The target is a tail assembly chaperone: MTTTPRKRVPATAPKPQDHKAKKSAEARQAEADGFVTIEQCGVTLQIPVGGKVPLKAYMAFKNGDEIAGTELLLGPEQWASFLEKDPTVDDFAAIGEKLEELVGN

The starting antibody Fv, with heavy (HC) and light (LC) chains each numbered sequentially: VH: QITLKESGPTLVKPTQTLTLTCTFSGFSLEISAFLASWIRQPPGKALEWLASIRSRRGNDNNPSLKSRLTVTKDTSKNQVVLTMTNMDPVDTATYYCARLRFILFDGLFTDVWGQGTLVTVSS VL: DIQMTQSPSSLSTSVGDRVTITCRASQGISNYLAWYQQKPGKAPKLLIYAASSLQSGVASRFSGSGSGTDFTFTISSLQPEDVATYFCQQYNNRLFTFGQGTKLEIK

Predicted starting complex, target first:
Amino acid sequence: MTTTPRKRVPATAPKPQDHKAKKSAEARQAEADGFVTIEQCGVTLQIPVGGKVPLKAYMAFKNGDEIAGTELLLGPEQWASFLEKDPTVDDFAAIGEKLEELVGN
Amino acid sequence: QITLKESGPTLVKPTQTLTLTCTFSGFSLEISAFLASWIRQPPGKALEWLASIRSRRGNDNNPSLKSRLTVTKDTSKNQVVLTMTNMDPVDTATYYCARLRFILFDGLFTDVWGQGTLVTVSS
Amino acid sequence: DIQMTQSPSSLSTSVGDRVTITCRASQGISNYLAWYQQKPGKAPKLLIYAASSLQSGVASRFSGSGSGTDFTFTISSLQPEDVATYFCQQYNNRLFTFGQGTKLEIK
Repeated sequence: MTTTPRKRVPATAPKPQDHKAKKSAEARQAEADGFVTIEQCGVTLQIPVGGKVPLKAYMAFKNGDEIAGTELLLGPEQWASFLEKDPTVDDFAAIGEKLEELVGN
Repeated sequence: QITLKESGPTLVKPTQTLTLTCTFSGFSLEISAFLASWIRQPPGKALEWLASIRSRRGNDNNPSLKSRLTVTKDTSKNQVVLTMTNMDPVDTATYYCARLRFILFDGLFTDVWGQGTLVTVSS
Repeated sequence: DIQMTQSPSSLSTSVGDRVTITCRASQGISNYLAWYQQKPGKAPKLLIYAASSLQSGVASRFSGSGSGTDFTFTISSLQPEDVATYFCQQYNNRLFTFGQGTKLEIK
């Protein structure tokens, strides 16, 4: 490491409750409700998170099957609505990126 | 069965720009939301994260090196590329690429690493 | 930056012994912690993610525990092939940081 890591906590560090202060009020409410909402290709997708995630979806993600995991996560109705928009592979990848930003690290 | 391989020069002179390519095998970058991180390890020292690249939402660069780092992708070739400007002898290290993986509940982390390539910076 | 402090920096013990290595984070990181094994001249190998989840193909003698700031990595019965350096890594945010490593040797 060429630099000394001294930035544990800056002098005016955010309070602990503000540690992820850029998390929107929507994200905090969605985590409490067990769902987040994203928009992709003009479709509003309600996505279960936390304890509401289907076990099969979680297992698919752990096995590295992002397409199957996402399909299982959205359910057949939302998946069909998304596919109806003729999304590209970039459009599909954006779902995962948006989900990670809302509920990931 | 998934493998990553770093390629590029093993010797650069101070002030030169380093370009390293990471090639994935057994895994397609075309549909993945998360692609790779670059990490380096100076001889006998701790690992240092350099940058991460995602499919659409841009890169995250180590703030201490941010202006020197550019990461780009060519998902049709299953490749990501690191460019690091103004190399200095202190940048001598083994450079690794690693696959980024996101698992709901478990977060975004690296799971498969390339073998690494030693880059020596000296005149 | 979230600093990761590993202990001990080196450890020498006997085949069959239980090995314990700890990591402390400078702030809470929930369970966003990985453990890697690195043998000389080789790339790091992921052993454990999410503090306690065993990576596919990793032997069951490896385990991890902890949450928040204090984390423990355990080898239940040391084998000769476990000679390596072990690192923790936090991924609570995208600015990944690593512990300095623990070099494990056999007496």

All structures and outcomes here are computed predictions, plausible but never measured.

The first variant is HC A33P+R101Q. In the starting design, our initial baseline, HC A33 in CDR-H1 rests against target A93 and G96, while HC R101 in CDR-H3 hydrogen-bonds to the backbone of target K62. The pair has a neutral influence on predicted binding and is not kept. Proline adds contact with target E66, but glutamine loses the hydrogen bond, so the effects may cancel.

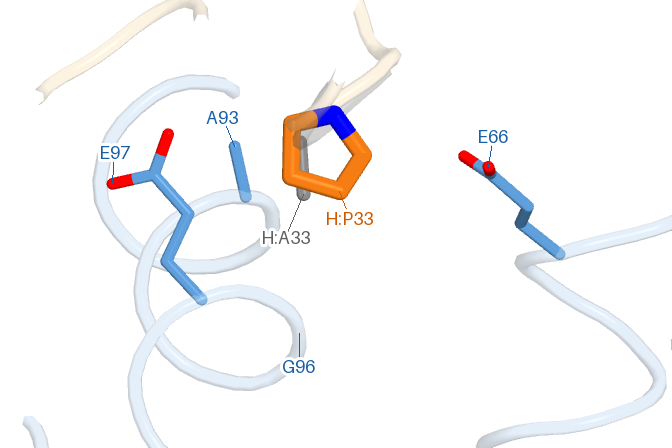
HC A33P near target E66, A93, G96 and E97, with the old side chain gray, the new one orange and target residues blue. Throughout, dashed lines are the polar contacts of just the one model drawn; some don't hold up in repeat predictions, and the text doesn't count them.

Next comes HC F102I + LC Q27L. HC F102 lies against target L99, E100 and G104, whereas LC Q27 has no lasting contact. After these substitutions, the binder is predicted to hold on far more loosely than the baseline does. No reliable pose emerges, but the lost aromatic ring is the likelier cause, given its place in the interface.

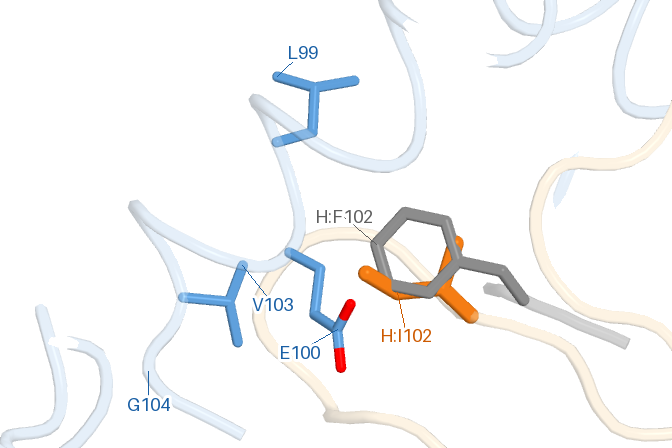
HC F102I with target L99, E100, V103 and G104.

HC F102A + LC N93Y replaces the same ring, along with a CDR-L3 residue that grazes target N105. The expected effect is to weaken binding. Again the binder cannot be placed with confidence. Neither variant isolates HC F102, but both suggest that smaller side chains cannot fill its space.

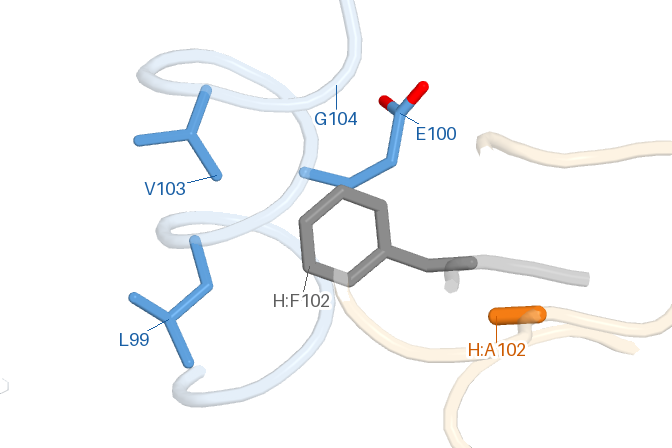
HC F102A with target L99, E100, V103 and G104.

HC G107H + LC R94W changes a glycine that skims target N105 and an arginine that forms a salt bridge with target E100. In this variant, the modelled hold is far weaker, with no dependable pose. Tryptophan cannot replace the positive charge, and histidine may crowd CDR-H3; either could be responsible.

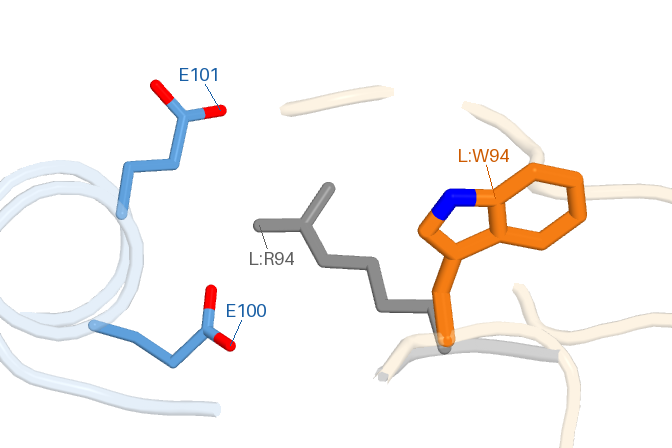
LC R94W, overlaid on the earlier pose, with target E100 and E101.

HC F105L alters a CDR-H3 residue that meets target G50 and Y58. Once it is introduced, the predicted interaction strengthens greatly, and this becomes the baseline. Leucine keeps both contacts and also reaches target V53. Its branched side chain probably fits this hydrophobic patch better than a flat ring.

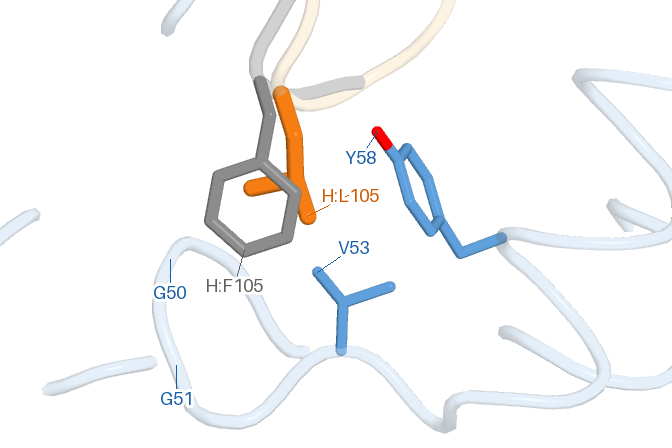
HC F105L among target G50, G51, V53 and Y58.

HC R101K swaps an arginine that now hydrogen-bonds to the backbone of target F61 and K62. Predicted affinity is compromised, so the baseline stands. Lysine keeps only the bond to K62, and HC D106 loses its salt bridge to that same target residue. In this setting, arginine's broader head may support the local network better.

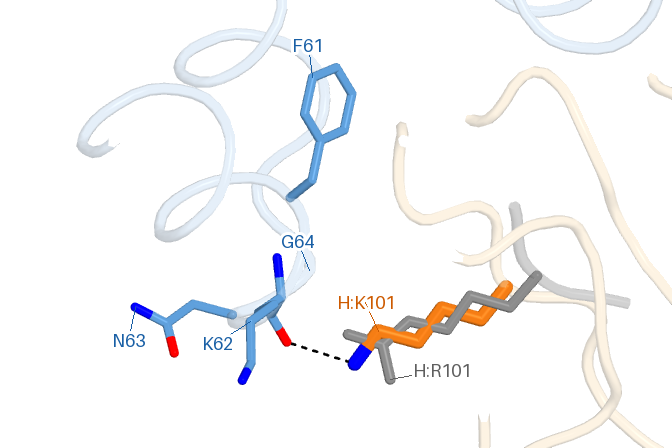
HC R101K beside target F61, K62, N63 and G64.

In LC S53F+Y91L, the original serine hydrogen-bonds to target K62, and the tyrosine uses its backbone to bond with target N105. The pair is predicted to disfavor binding. The pose shifts, and although leucine preserves the backbone bond, phenylalanine only brushes target Y58 and K62. Depriving that lysine of a polar partner is a plausible cost.

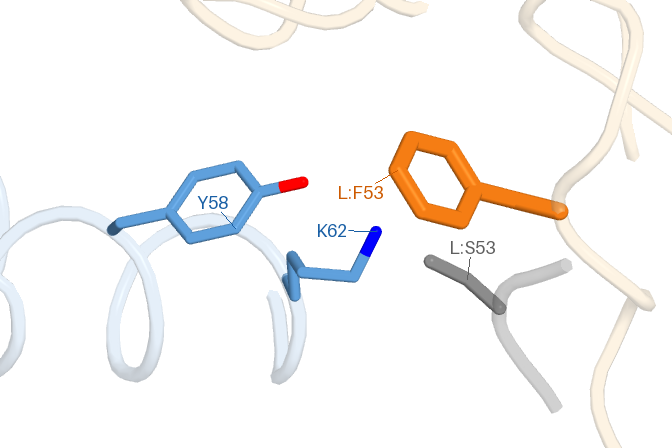
LC S53F with target Y58 and K62.

HC S55R lengthens a CDR-H2 residue that sits against target E97. Afterward, the binder is expected to hold on about as tightly as the baseline, which stays in place. Arginine forms a salt bridge with target D90 and touches target A93 as the pose shifts. The new ion pair may only just repay the cost of ordering a long, well-hydrated side chain.

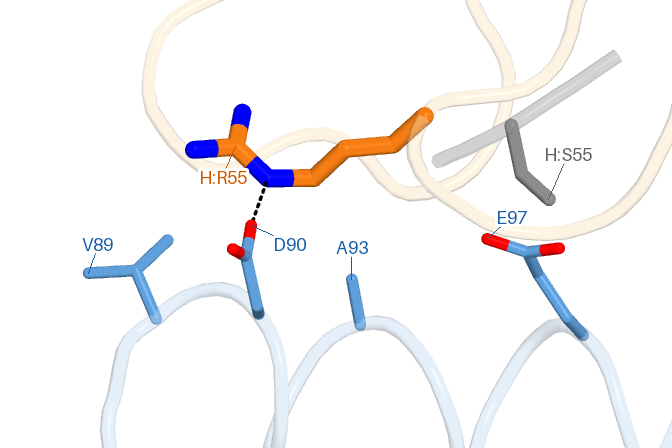
HC S55R with target V89, D90, A93 and E97, the old binder overlaid on the new pose.

HC S55R+L104I combines that substitution with one at a leucine touching target V53, L73 and L99. Together they strengthen predicted binding, and both enter the baseline. Arginine again pairs with target D90, while isoleucine keeps the leucine's contacts and adds target F61. Since HC S55R alone is neutral, isoleucine's shape probably supplies the gain, perhaps with the arginine's help.

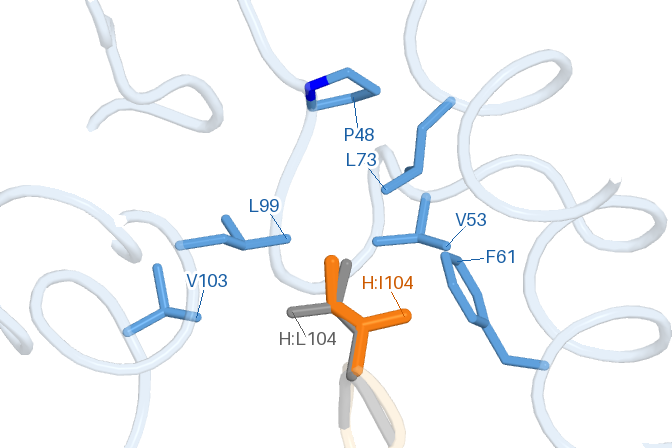
HC L104I among target V53, F61, L73 and L99.

HC A33P+F34S changes neighbors in CDR-H1, where alanine touches target A93 and phenylalanine covers target G96, E97 and E100. The computed hold is weaker, and the pair is dropped. Proline meets target E66, A93 and G96, and serine hydrogen-bonds to target E100. Elsewhere, HC R101 loses its bond to the backbone of target F61. That loss and the missing ring may outweigh the gains here.

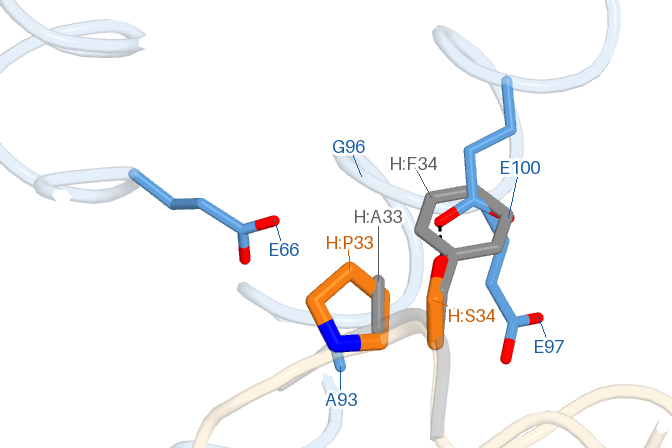
HC A33P+F34S with target E66, A93, G96, E97 and E100.

HC F34S+R101K replaces the same phenylalanine, this time alongside the arginine bonded to the backbone of target F61. With both in place, the modelled interaction strengthens, giving a new baseline. Serine bonds to target E100 and lysine to the backbone of target K62. The pose shifts, and HC S32 gains a hydrogen bond to target E66, though HC R54 loses its salt bridge to target E100. Each substitution has appeared in a poorer variant, so the benefit seems to depend on context, possibly on the new seating.

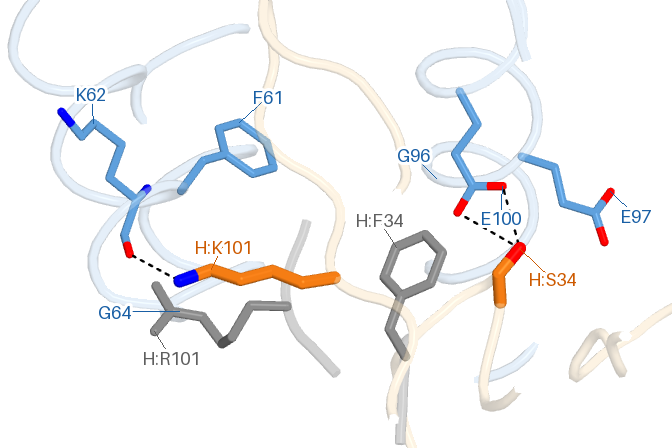
HC F34S+R101K with target F61, K62, G96, E97 and E100.

HC S34R+G107T enlarges the serine bonded to target E100 and the glycine lightly touching target V103 and N105. Predicted affinity is severely compromised. Arginine forms salt bridges with target E66 and E100, and threonine meets target G104, but HC I31 loses target I67 and HC S32 loses its bond to target E66. The added bulk may disturb CDR-H1, or CDR-H3 may need glycine's flexibility. New salt bridges do not guarantee a better fit.

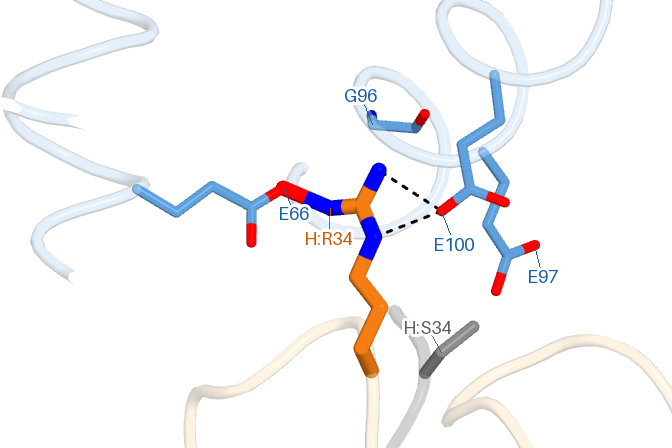
HC S34R with target E66, G96, E97 and E100.

In HC D106V + LC R94N, the original aspartate leans on and hydrogen-bonds to target Y58, while the arginine pairs with target E100. These substitutions strongly disfavor predicted binding. Valine only grazes target Y58 and V103, and asparagine finds no stable partner. The lost polar links probably explain the drop, though their shares cannot be separated.

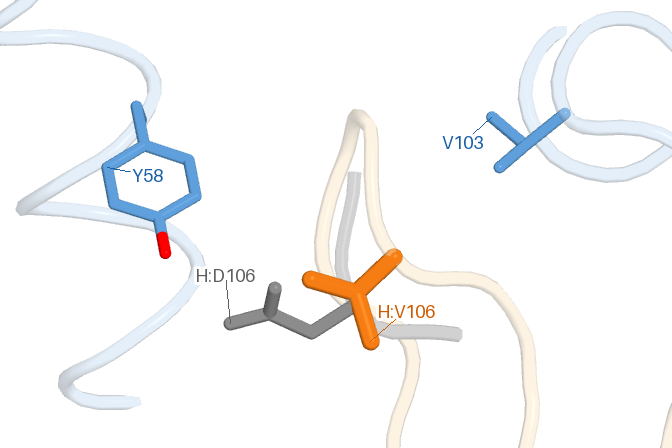
HC D106V with target Y58 and V103.

HC R55Q+D106V changes that aspartate together with the arginine bridging to target D90. The binder is predicted to hold on far more loosely than the baseline does. Glutamine settles against target A93 without a salt bridge, and valine again scarcely reaches target Y58. Two large losses sharing HC D106V suggest that its bond to the tyrosine matters, although each variant also removes a salt bridge.

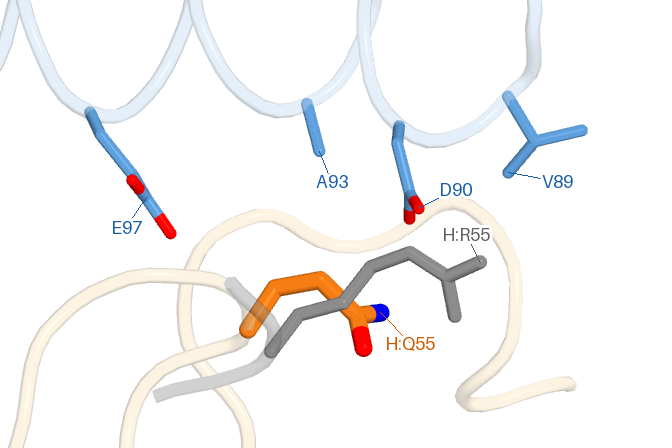
HC R55Q with target V89, D90, A93 and E97.

HC K101Q+I103F replaces the lysine bonded to the backbone of target K62 and an isoleucine nestled among target Y58, F61 and K62. The computed effect is to weaken binding greatly. Glutamine makes no lasting contact, and phenylalanine keeps target F61 and K62 but loses Y58. Glutamine is tolerated here in the first variant, which hints at a poorly fitting ring, though the background has since changed.

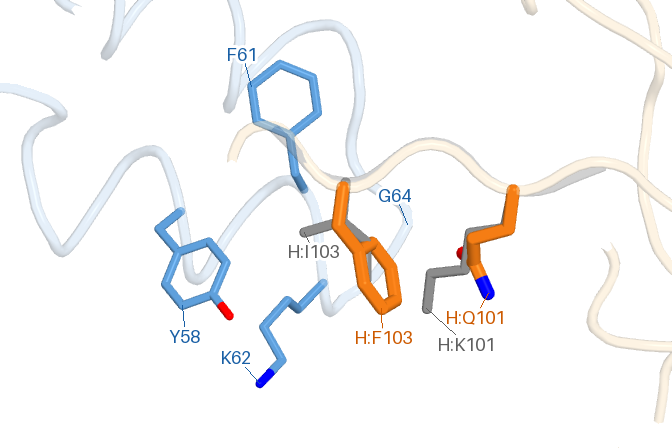
HC K101Q+I103F with target Y58, F61, K62 and G64.

LC L95N changes a CDR-L3 residue with no persistent target contact. The predicted hold is essentially unchanged, and the baseline stays. Asparagine does not engage the target either, which likely explains the indifference.

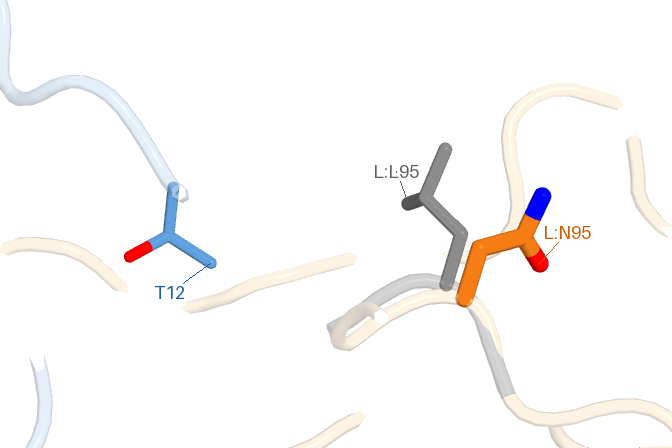
LC L95N with target T12.

HC R56F+L108T spans CDR-H2 and CDR-H3. The arginine lies along target D90, A93, A94 and E97, bonding to the D90 backbone and forming a salt bridge with E97, while the leucine touches target E100 and N105. The predicted interaction persists about unaltered, and the pair is not kept. Phenylalanine covers the same stretch of helix without the polar bonds. Threonine hydrogen-bonds to target E100 and, through its backbone, to target N105, while LC R94 loses its salt bridge. Gains and losses probably balance.

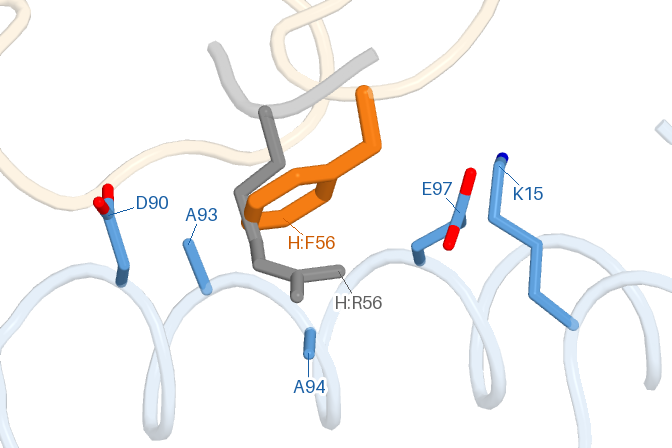
HC R56F with target K15, D90, A93, A94 and E97.

The best design overall carries HC F34S+S55R+R101K+L104I+F105L with an unchanged LC. It has a confidently modelled interface and is predicted to bind far better than the start.

Its sequence: VH: QITLKESGPTLVKPTQTLTLTCTFSGFSLEISASLASWIRQPPGKALEWLASIRRRRGNDNNPSLKSRLTVTKDTSKNQVVLTMTNMDPVDTATYYCARLKFIILDGLFTDVWGQGTLVTVSS VL: DIQMTQSPSSLSTSVGDRVTITCRASQGISNYLAWYQQKPGKAPKLLIYAASSLQSGVASRFSGSGSGTDFTFTISSLQPEDVATYFCQQYNNRLFTFGQGTKLEIK

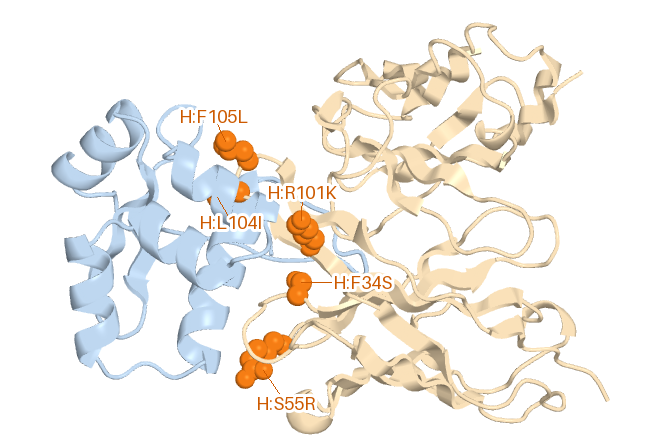
The final complex, with the target pale blue, the binder pale orange and side chains that differ from the start as orange spheres.

Against this target, the predictions favor a hydrophobic CDR-H3 with carefully matched shapes. That means phenylalanine at HC 102, against target F61, L99 and V103, followed by branched aliphatic residues at HC 103 to 105, around target V53, Y58 and F61. Leucine at HC 105 has the clearest support, followed by isoleucine at HC 104.

Around that core, they favor polar partners: aspartate at HC 106 for target Y58, arginine at LC 94 for target E100, and arginine at HC 55 for target D90, though the last brings no gain alone. Serine at HC 34 and lysine at HC 101 are favored as a pair, bonding to target E100 and the target K62 backbone.

The predictions argue against shrinking HC F102, placing phenylalanine at HC 103 or 105, making HC D106 hydrophobic, enlarging HC G107, or removing LC R94 without a new partner for target E100. Most of these cautions come from paired substitutions, so they are less certain than the preference at HC 105.